# An antibody Fv against a MarR-type helix-turn-helix protein

The target was an HTH MarR-type domain-containing protein from *Secundilactobacillus collinoides*, possibly a single domain of it. All structures and outcomes here were predicted by computation, and none was measured.

Target sequence: MIEKKAEIDRTISFLNIASRNAQVLLDQALKPLNLNTSNYYFILKIAGHADLTQDQLFNLIHLDHSNVTRRLDQLMQLGMVTKIRSTKDGRQWRLSLTDSGLALVPQIEQAVTAVNAKFFHRLTPVQVQTLTVLLTHLQEE

Starting Fv: VH: DVQLQESGPSLVKPSQTLSLTCSVTGDSKSMVQYSWIRKFPGNRLEYMGYVNSKGDTVYNPSLKSRISITRDTSKNQYYLDLNSVTTEDTATYYCANHPFTYWGQGTLVTVSA VL: DIVLTQSPATLSVTPGNSVSLSCRASQSVGKYLHWYQQKSHESPRLLIKFATRLASGIPSRFSGSGSGTDFTLSINSVETEDFGMYFCQQAKSATTTFGGGTKLEIK

Computed backbone of the complex, before any changes:
Amino acid sequence: MIEKKAEIDRTISFLNIASRNAQVLLDQALKPLNLNTSNYYFILKIAGHADLTQDQLFNLIHLDHSNVTRRLDQLMQLGMVTKIRSTKDGRQWRLSLTDSGLALVPQIEQAVTAVNAKFFHRLTPVQVQTLTVLLTHLQEE
Amino acid sequence: DVQLQESGPSLVKPSQTLSLTCSVTGDSKSMVQYSWIRKFPGNRLEYMGYVNSKGDTVYNPSLKSRISITRDTSKNQYYLDLNSVTTEDTATYYCANHPFTYWGQGTLVTVSA
Amino acid sequence: DIVLTQSPATLSVTPGNSVSLSCRASQSVGKYLHWYQQKSHESPRLLIKFATRLASGIPSRFSGSGSGTDFTLSINSVETEDFGMYFCQQAKSATTTFGGGTKLEIK
């Protein structure tokens, strides 16, 4: 009984440790790009979604609006992202990558690929796929 | 609008260190990566590396043991040091941003005894 | 390293005619290929970014096409100011590389 509860606690603890270890590796790989685990995926989201509005970005990112705005402002100050007022609705902002931001996309993808290879090197591709499926069951609704 | 200007010696002896300065003026928001590029006689271009706004560097592996790129934010300058030069390092040296929209005018450095 | 092979090495053309310059990559670079012009005693000038996008201030007679490994720079109705060197650059990898160049000269 006590051991069953300790096993549940260990699972959450291992998940937290694994997440931290992945973030450390990814932060190290993103450092030369002047990015980190808190902001790199904004660039990928903007690159992957044509005509993305700031409101749509809020829906894609599981952070409160103030955190999303602060991270977006950091990328704008770094010259990687820009806002363009919509010509169809002058009260909406559309997000776009600058040339500098767009140029970073393949470098970010290579960094993530390298970190994934290093982080999961003790797992088979089937085990990684199984883990991915299991993790999707933990997503919030 | 960004302007880049290289400065430094035009002649360096073999085995010495080549040291160049890039001065950056104007709106530097587009300067994500502060790069050095060189053009050899015969028009071959070689990317040397960059330093970012936080001082992290990426170098061409062929130069890794000899190259250092640094910056001084207070002076709005960044620097190239290339150690142990040979006559094969004779080239025109450019500073540039990435992606390479803004280029300095270039400075020819000759390495000879 | 990703090797870029430009051909021809030299291209002679009479002003008013159109030309195409080739750049071939040793492995796919997607659309992360840029084209530069360099005239004598000048710095390189960005012409085409991301394979097909015309850079600011560049005349519309320049155009780029291709993706993956095979890329073309086209100049429609060459003008006397267009003579000089043309380089391609891949920006897919952090160790970006340049092609050997094509010299465009008057016939």

Residues are numbered sequentially along each chain, not by an antibody scheme.

The starting design lay across neighbouring patches of the target. In CDR-H2, heavy Tyr50 and Asn52 hydrogen-bonded to the backbone around target Lys31 and Pro32, heavy Ser53 bonded to target loop residue Asn34, and heavy Asp56 paired with target Lys31. Heavy Pro99, light Phe50 and light Tyr32 rested along the target's helical stretch from Asp99 to Pro106, where light Lys49 and Arg53 formed salt bridges with target Asp99.

## 1. Heavy position 99

Changing heavy Pro99 to Lys, in CDR-H3, made computed binding go down sharply. The proline had rested against target Asp99 and Ser100, and the variant could not be placed reliably. Although lysine could in principle pair with aspartate, a compact ring that stiffens the loop may have mattered more.

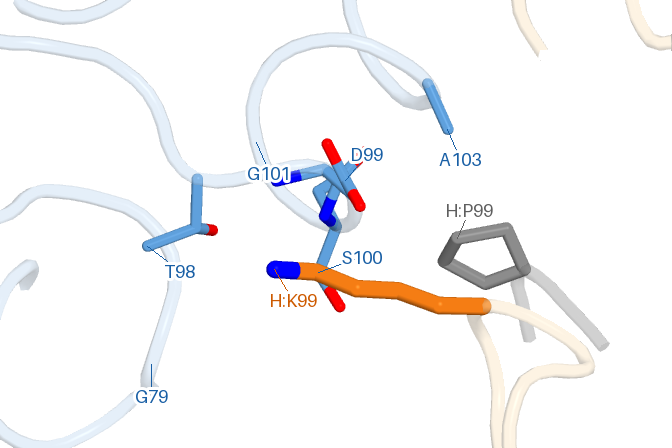
Heavy Pro99 to Lys, overlaid on the earlier pose near target Asp99, Ser100 and Ala103, with the old side chain gray, the new one orange and target residues blue. The close-ups each come from a single predicted structure, whose polar contacts are dashed; the description keeps to bonds found in a majority of the models.

## 2. Light position 32

With light Tyr32 to Val, in CDR-L1, the design ranked far lower. Tyrosine had lain against target Pro106, a favourable pairing of aromatic and proline rings. Valine was probably too short to replace that surface, and no dependable pose emerged.

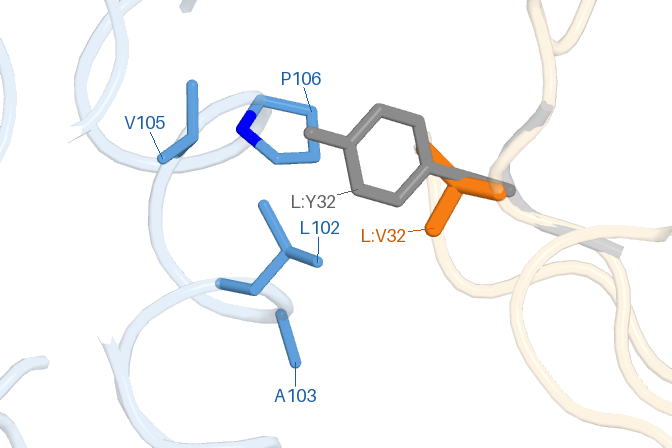
Light Tyr32 to Val, overlaid on the earlier pose beside target Leu102 and Pro106.

## 3. Heavy positions 50 and 52, light position 32

Heavy Tyr50 to Phe, heavy Asn52 to Lys and light Tyr32 to Thr were together predicted to bind much worse. The heavy substitutions removed polar groups suited to bonding with the target backbone at Lys31 and Pro32, while the light one removed the ring over target Pro106. The binding mode became uncertain, and no single substitution could be blamed.

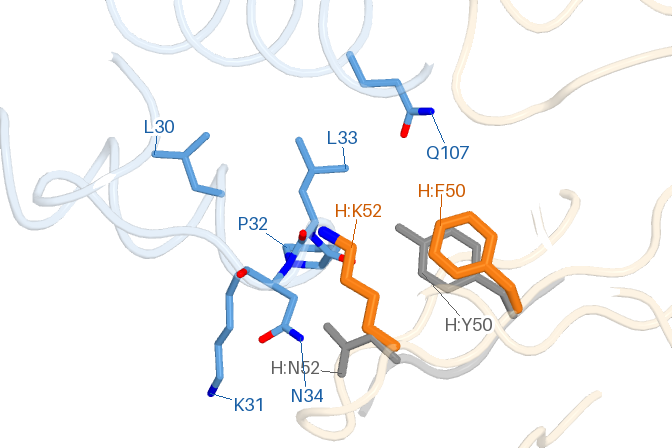
Heavy Asn52 to Lys and Tyr50 to Phe, overlaid on the earlier pose near target Lys31, Pro32 and Asn34.

## 4. Light position 50

Light Phe50 to Val, in CDR-L2, was expected to hurt badly. The phenyl ring had covered target Asp99, Leu102 and Ala103; with valine, the Fv had no convincing placement. Hydrophobicity alone seemed insufficient without the ring's breadth.

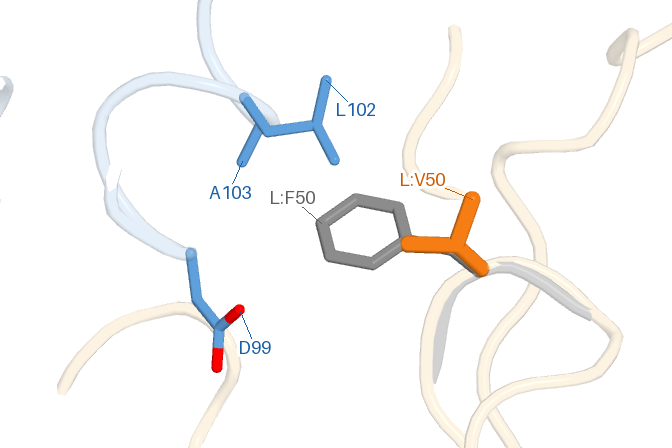
Light Phe50 to Val, overlaid on the earlier pose by target Asp99, Leu102 and Ala103.

## 5. Heavy position 98

Predicted affinity was higher with heavy His98 to Phe, in CDR-H3. Histidine had only grazed the target helix, whereas phenylalanine settled against Ser100, Ala103 and Leu104. A larger, less polar ring plausibly suited this partly hydrophobic face.

Elsewhere, heavy Asn52 gained a hydrogen bond to target Asn34, and light Tyr32 one to the backbone of target Leu102, while heavy Val32 and Lys54 lost some packing. This became the best design so far.

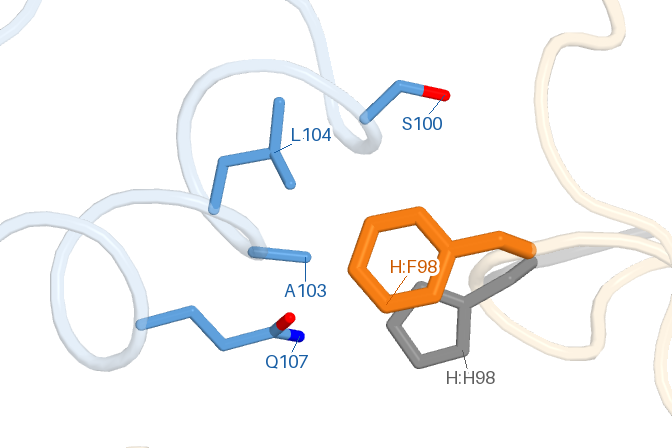
Heavy His98 to Phe beside target Ser100, Ala103, Leu104 and Gln107.

## 6. Heavy position 56

Heavy Asp56 to Tyr, in CDR-H2, was predicted to bind better. The salt bridge with target Lys31 disappeared, but tyrosine lay against both that lysine and target Pro32. An exposed ion pair often contributes little in water, so covering nonpolar surface was probably the better trade. Heavy Tyr56 was carried forward with Phe98.

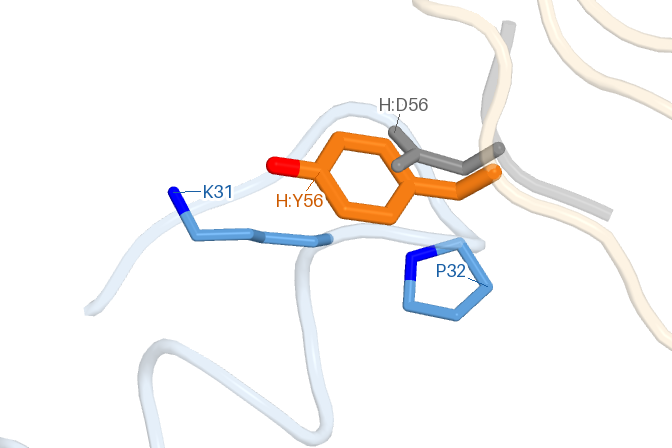
Heavy Asp56 to Tyr beside target Lys31 and Pro32.

## 7. Heavy position 58, light positions 53 and 93

Combining heavy Val58 to Ile, light Arg53 to Leu and light Ser93 to Asn gave a design that ranked lower than the best so far. Isoleucine met target Pro32 as valine had, and asparagine, like serine, merely brushed target Gln110. Leucine gave up arginine's by then faint contact with target Asp99 and Leu102.

Light Tyr32 also lost its backbone bond, and light Lys92 left target Pro106. These indirect losses may explain the decline.

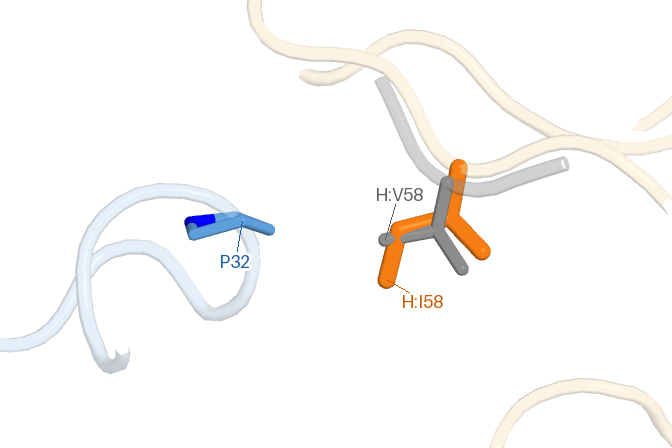
Heavy Val58 to Ile next to target Pro32.

## 8. Heavy position 32, light positions 32 and 53

Computed binding went far down with heavy Val32 to Thr, light Tyr32 to Leu and light Arg53 to Tyr. Threonine kept valine's contact with target Asn34, and the new tyrosine found no lasting partner. Leucine still reached target Pro106 but neither touched nor bonded to target Leu102, and light Lys92 slipped off Pro106. Given design 2, removing light Tyr32 was the likeliest cause, though it was not isolated here.

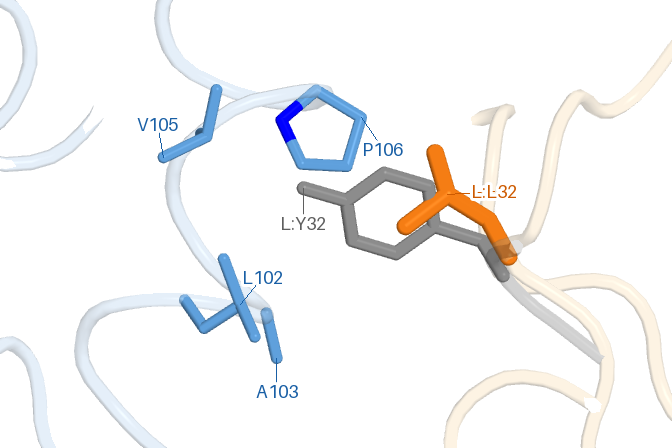
Light Tyr32 to Leu near target Leu102 and Pro106.

## 9. Heavy position 99

Heavy Pro99 to Arg lowered predicted affinity. Arginine still lay against target Asp99 and Ser100 but formed no salt bridge. Farther away, heavy Val32 and Ser53 lost target Asn34, and heavy Tyr56 lost target Pro32, suggesting that replacing the proline disturbed how the heavy chain sat.

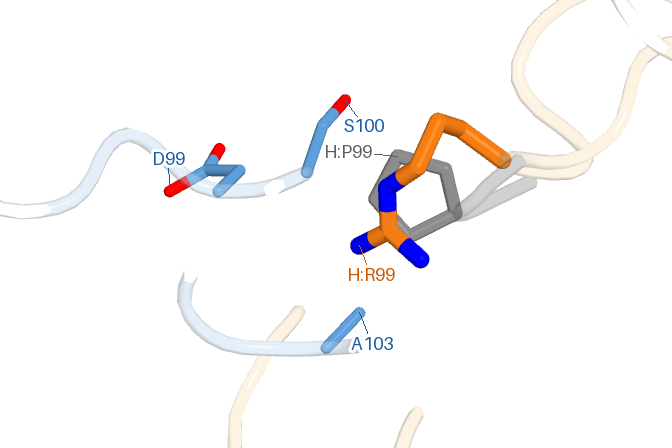
Heavy Pro99 to Arg near target Asp99, Ser100 and Ala103.

## 10. Heavy position 56, light positions 32 and 92

Heavy Tyr56 to Gly, light Tyr32 to Gly and light Lys92 to Tyr were jointly expected to hurt. The glycines gave up most of the contact with target Lys31 and Pro32 and all steady contact from light position 32. In CDR-L3, the new tyrosine met target Pro106 and Gln110, bonding to the latter through its backbone. Light Ala91 gained a backbone bond to target Gln107, but the gains apparently did not repay the lost rings.

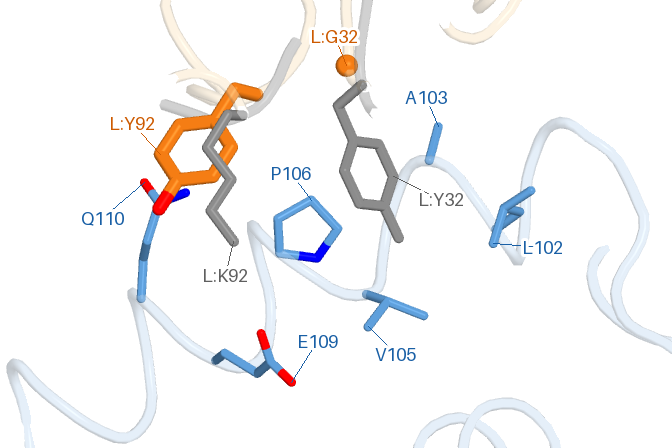
Light Lys92 to Tyr and Tyr32 to Gly near target Leu102, Pro106 and Gln110.

## 11. Light position 30

Light Gly30 to Arg, in CDR-L1, left computed binding essentially unchanged and was not kept. Arginine formed a salt bridge with target Glu109 where glycine had made no stable contact. However, light Tyr32 lost its backbone bond, and heavy Tyr56 and light Lys92 lost their packing against target prolines, perhaps cancelling the gain.

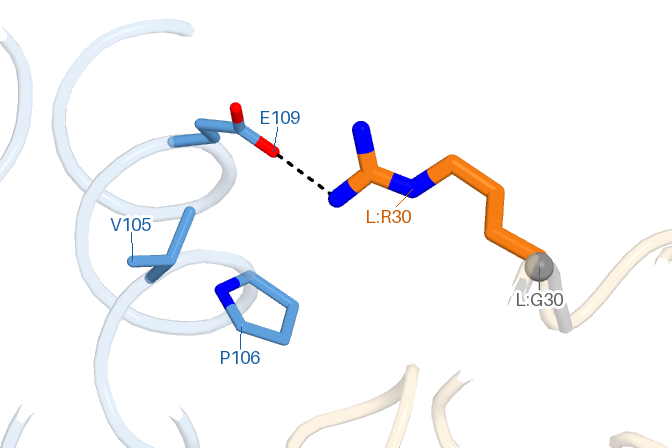
Light Gly30 to Arg near target Val105, Pro106 and Glu109.

## 12. Heavy positions 30 and 99, light position 92

A design with heavy Ser30 to Gly, heavy Pro99 to Tyr and light Lys92 to Phe was predicted to bind worse. Glycine dropped a marginal contact with target Leu78 and Gly79, and tyrosine kept target Ser100 but lost Asp99. Phenylalanine retained target Pro106 and added a backbone bond to target Gln110. Heavy Tyr50 and Tyr56 both stopped packing against target Pro32, echoing the distant losses in design 9.

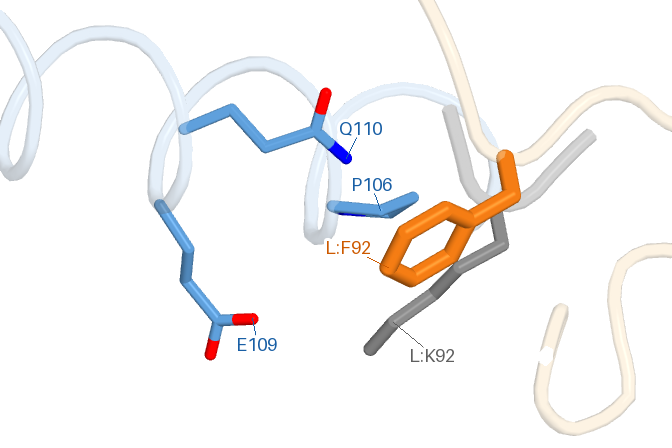
Light Lys92 to Phe near target Pro106, Glu109 and Gln110.

## 13. Heavy positions 29 and 54, light position 50

Predicted affinity was lower after heavy Lys29 to His, heavy Lys54 to Ser and light Phe50 to Asn. Histidine skimmed target Gln77 to Gly79, and serine gained a hydrogen bond to target Asn34. The small, polar asparagine kept only a trace of phenylalanine's contact, and light Tyr32 also let go of target Leu102. Uncovering this patch probably outweighed the gains, which included added CDR-H3 contacts.

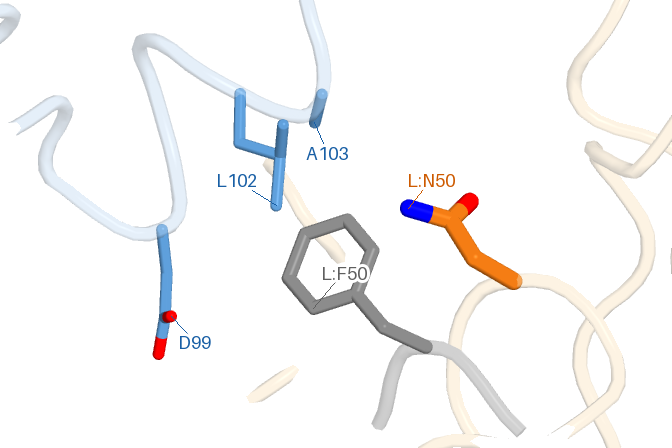
Light Phe50 to Asn by target Asp99, Leu102 and Ala103.

## 14. Heavy position 32, light positions 91 and 94

With heavy Val32 to Thr, light Ala91 to Leu and light Ala94 to Ser, the design ranked higher. Threonine stayed against target Asn34, and leucine touched target Ala103 and Pro106 only lightly. Serine kept alanine's backbone bond to target Gln110 and added another through its hydroxyl.

Heavy Phe98 gained a backbone bond to target Ser100 and heavy Pro99 reached target Ala103, although light Lys92 left target Pro106. The substitutions could not be credited separately, and all were kept in the new best design so far.

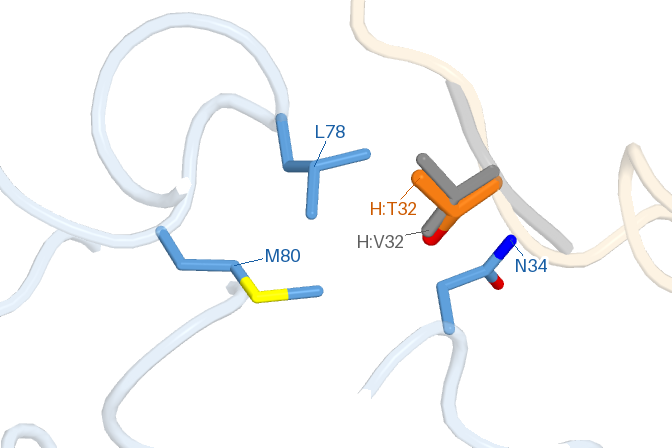
Heavy Val32 to Thr near target Asn34, Leu78 and Met80.

## 15. Heavy positions 56 and 99, light position 50

Heavy Tyr56 to Ser, heavy Pro99 to Leu and light Phe50 to Leu sent computed binding steeply down. Together they removed the rings covering target Lys31 and Pro32 and the helix from Asp99 to Ala103. No trustworthy pose remained to show which loss mattered most.

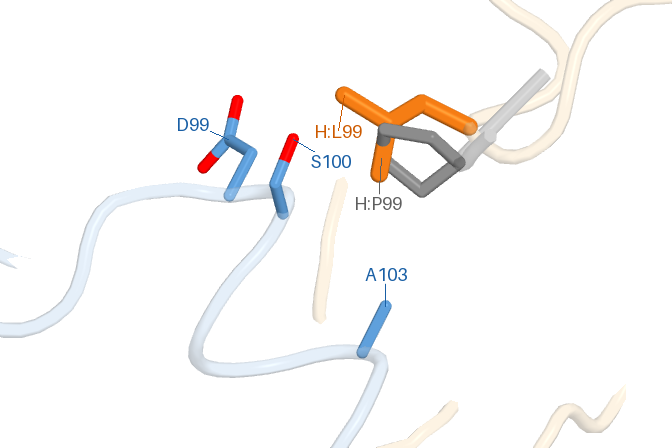
Heavy Pro99 to Leu, overlaid on the earlier pose near target Asp99, Ser100 and Ala103.

## The final design

Design 14 was the best overall, ranking far higher than the start with a confidently predicted interface. It carried heavy Thr32, Tyr56 and Phe98 and light Leu91 and Ser94.

Final Fv: VH: DVQLQESGPSLVKPSQTLSLTCSVTGDSKSMTQYSWIRKFPGNRLEYMGYVNSKGYTVYNPSLKSRISITRDTSKNQYYLDLNSVTTEDTATYYCANFPFTYWGQGTLVTVSA VL: DIVLTQSPATLSVTPGNSVSLSCRASQSVGKYLHWYQQKSHESPRLLIKFATRLASGIPSRFSGSGSGTDFTLSINSVETEDFGMYFCQQLKSSTTTFGGGTKLEIK

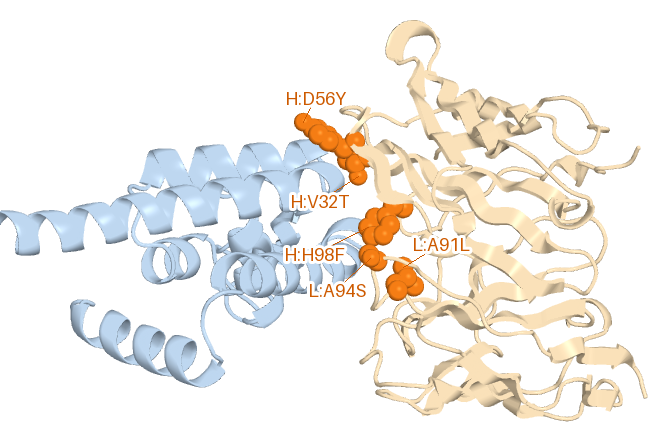
The final complex, with the target pale blue, the binder pale orange and side chains that differ from the start as orange spheres.

## What the target wants from a binder

The predictions favoured rings along the target helix: heavy Phe98 against Ala103 and Leu104, a compact heavy Pro99 against Asp99 and Ser100, light Phe50 over Leu102 and Ala103, and light Tyr32 over Pro106 with its hydroxyl available to the Leu102 backbone. Around target Lys31 and Pro32, they preferred tyrosine to aspartate at heavy 56.

Polar partners completed the modelled interface, although their individual contributions were not isolated. Heavy Tyr50, Asn52 and Ser53 bonded to the target from Lys31 to Asn34, light Ser94 to target Gln110, and light Lys49 and Arg53 paired with target Asp99.

The predictions argued against shrinking the aromatic residues or replacing heavy Pro99. They also gave little reason to add a peripheral salt bridge or hydrogen bond at the expense of existing packing.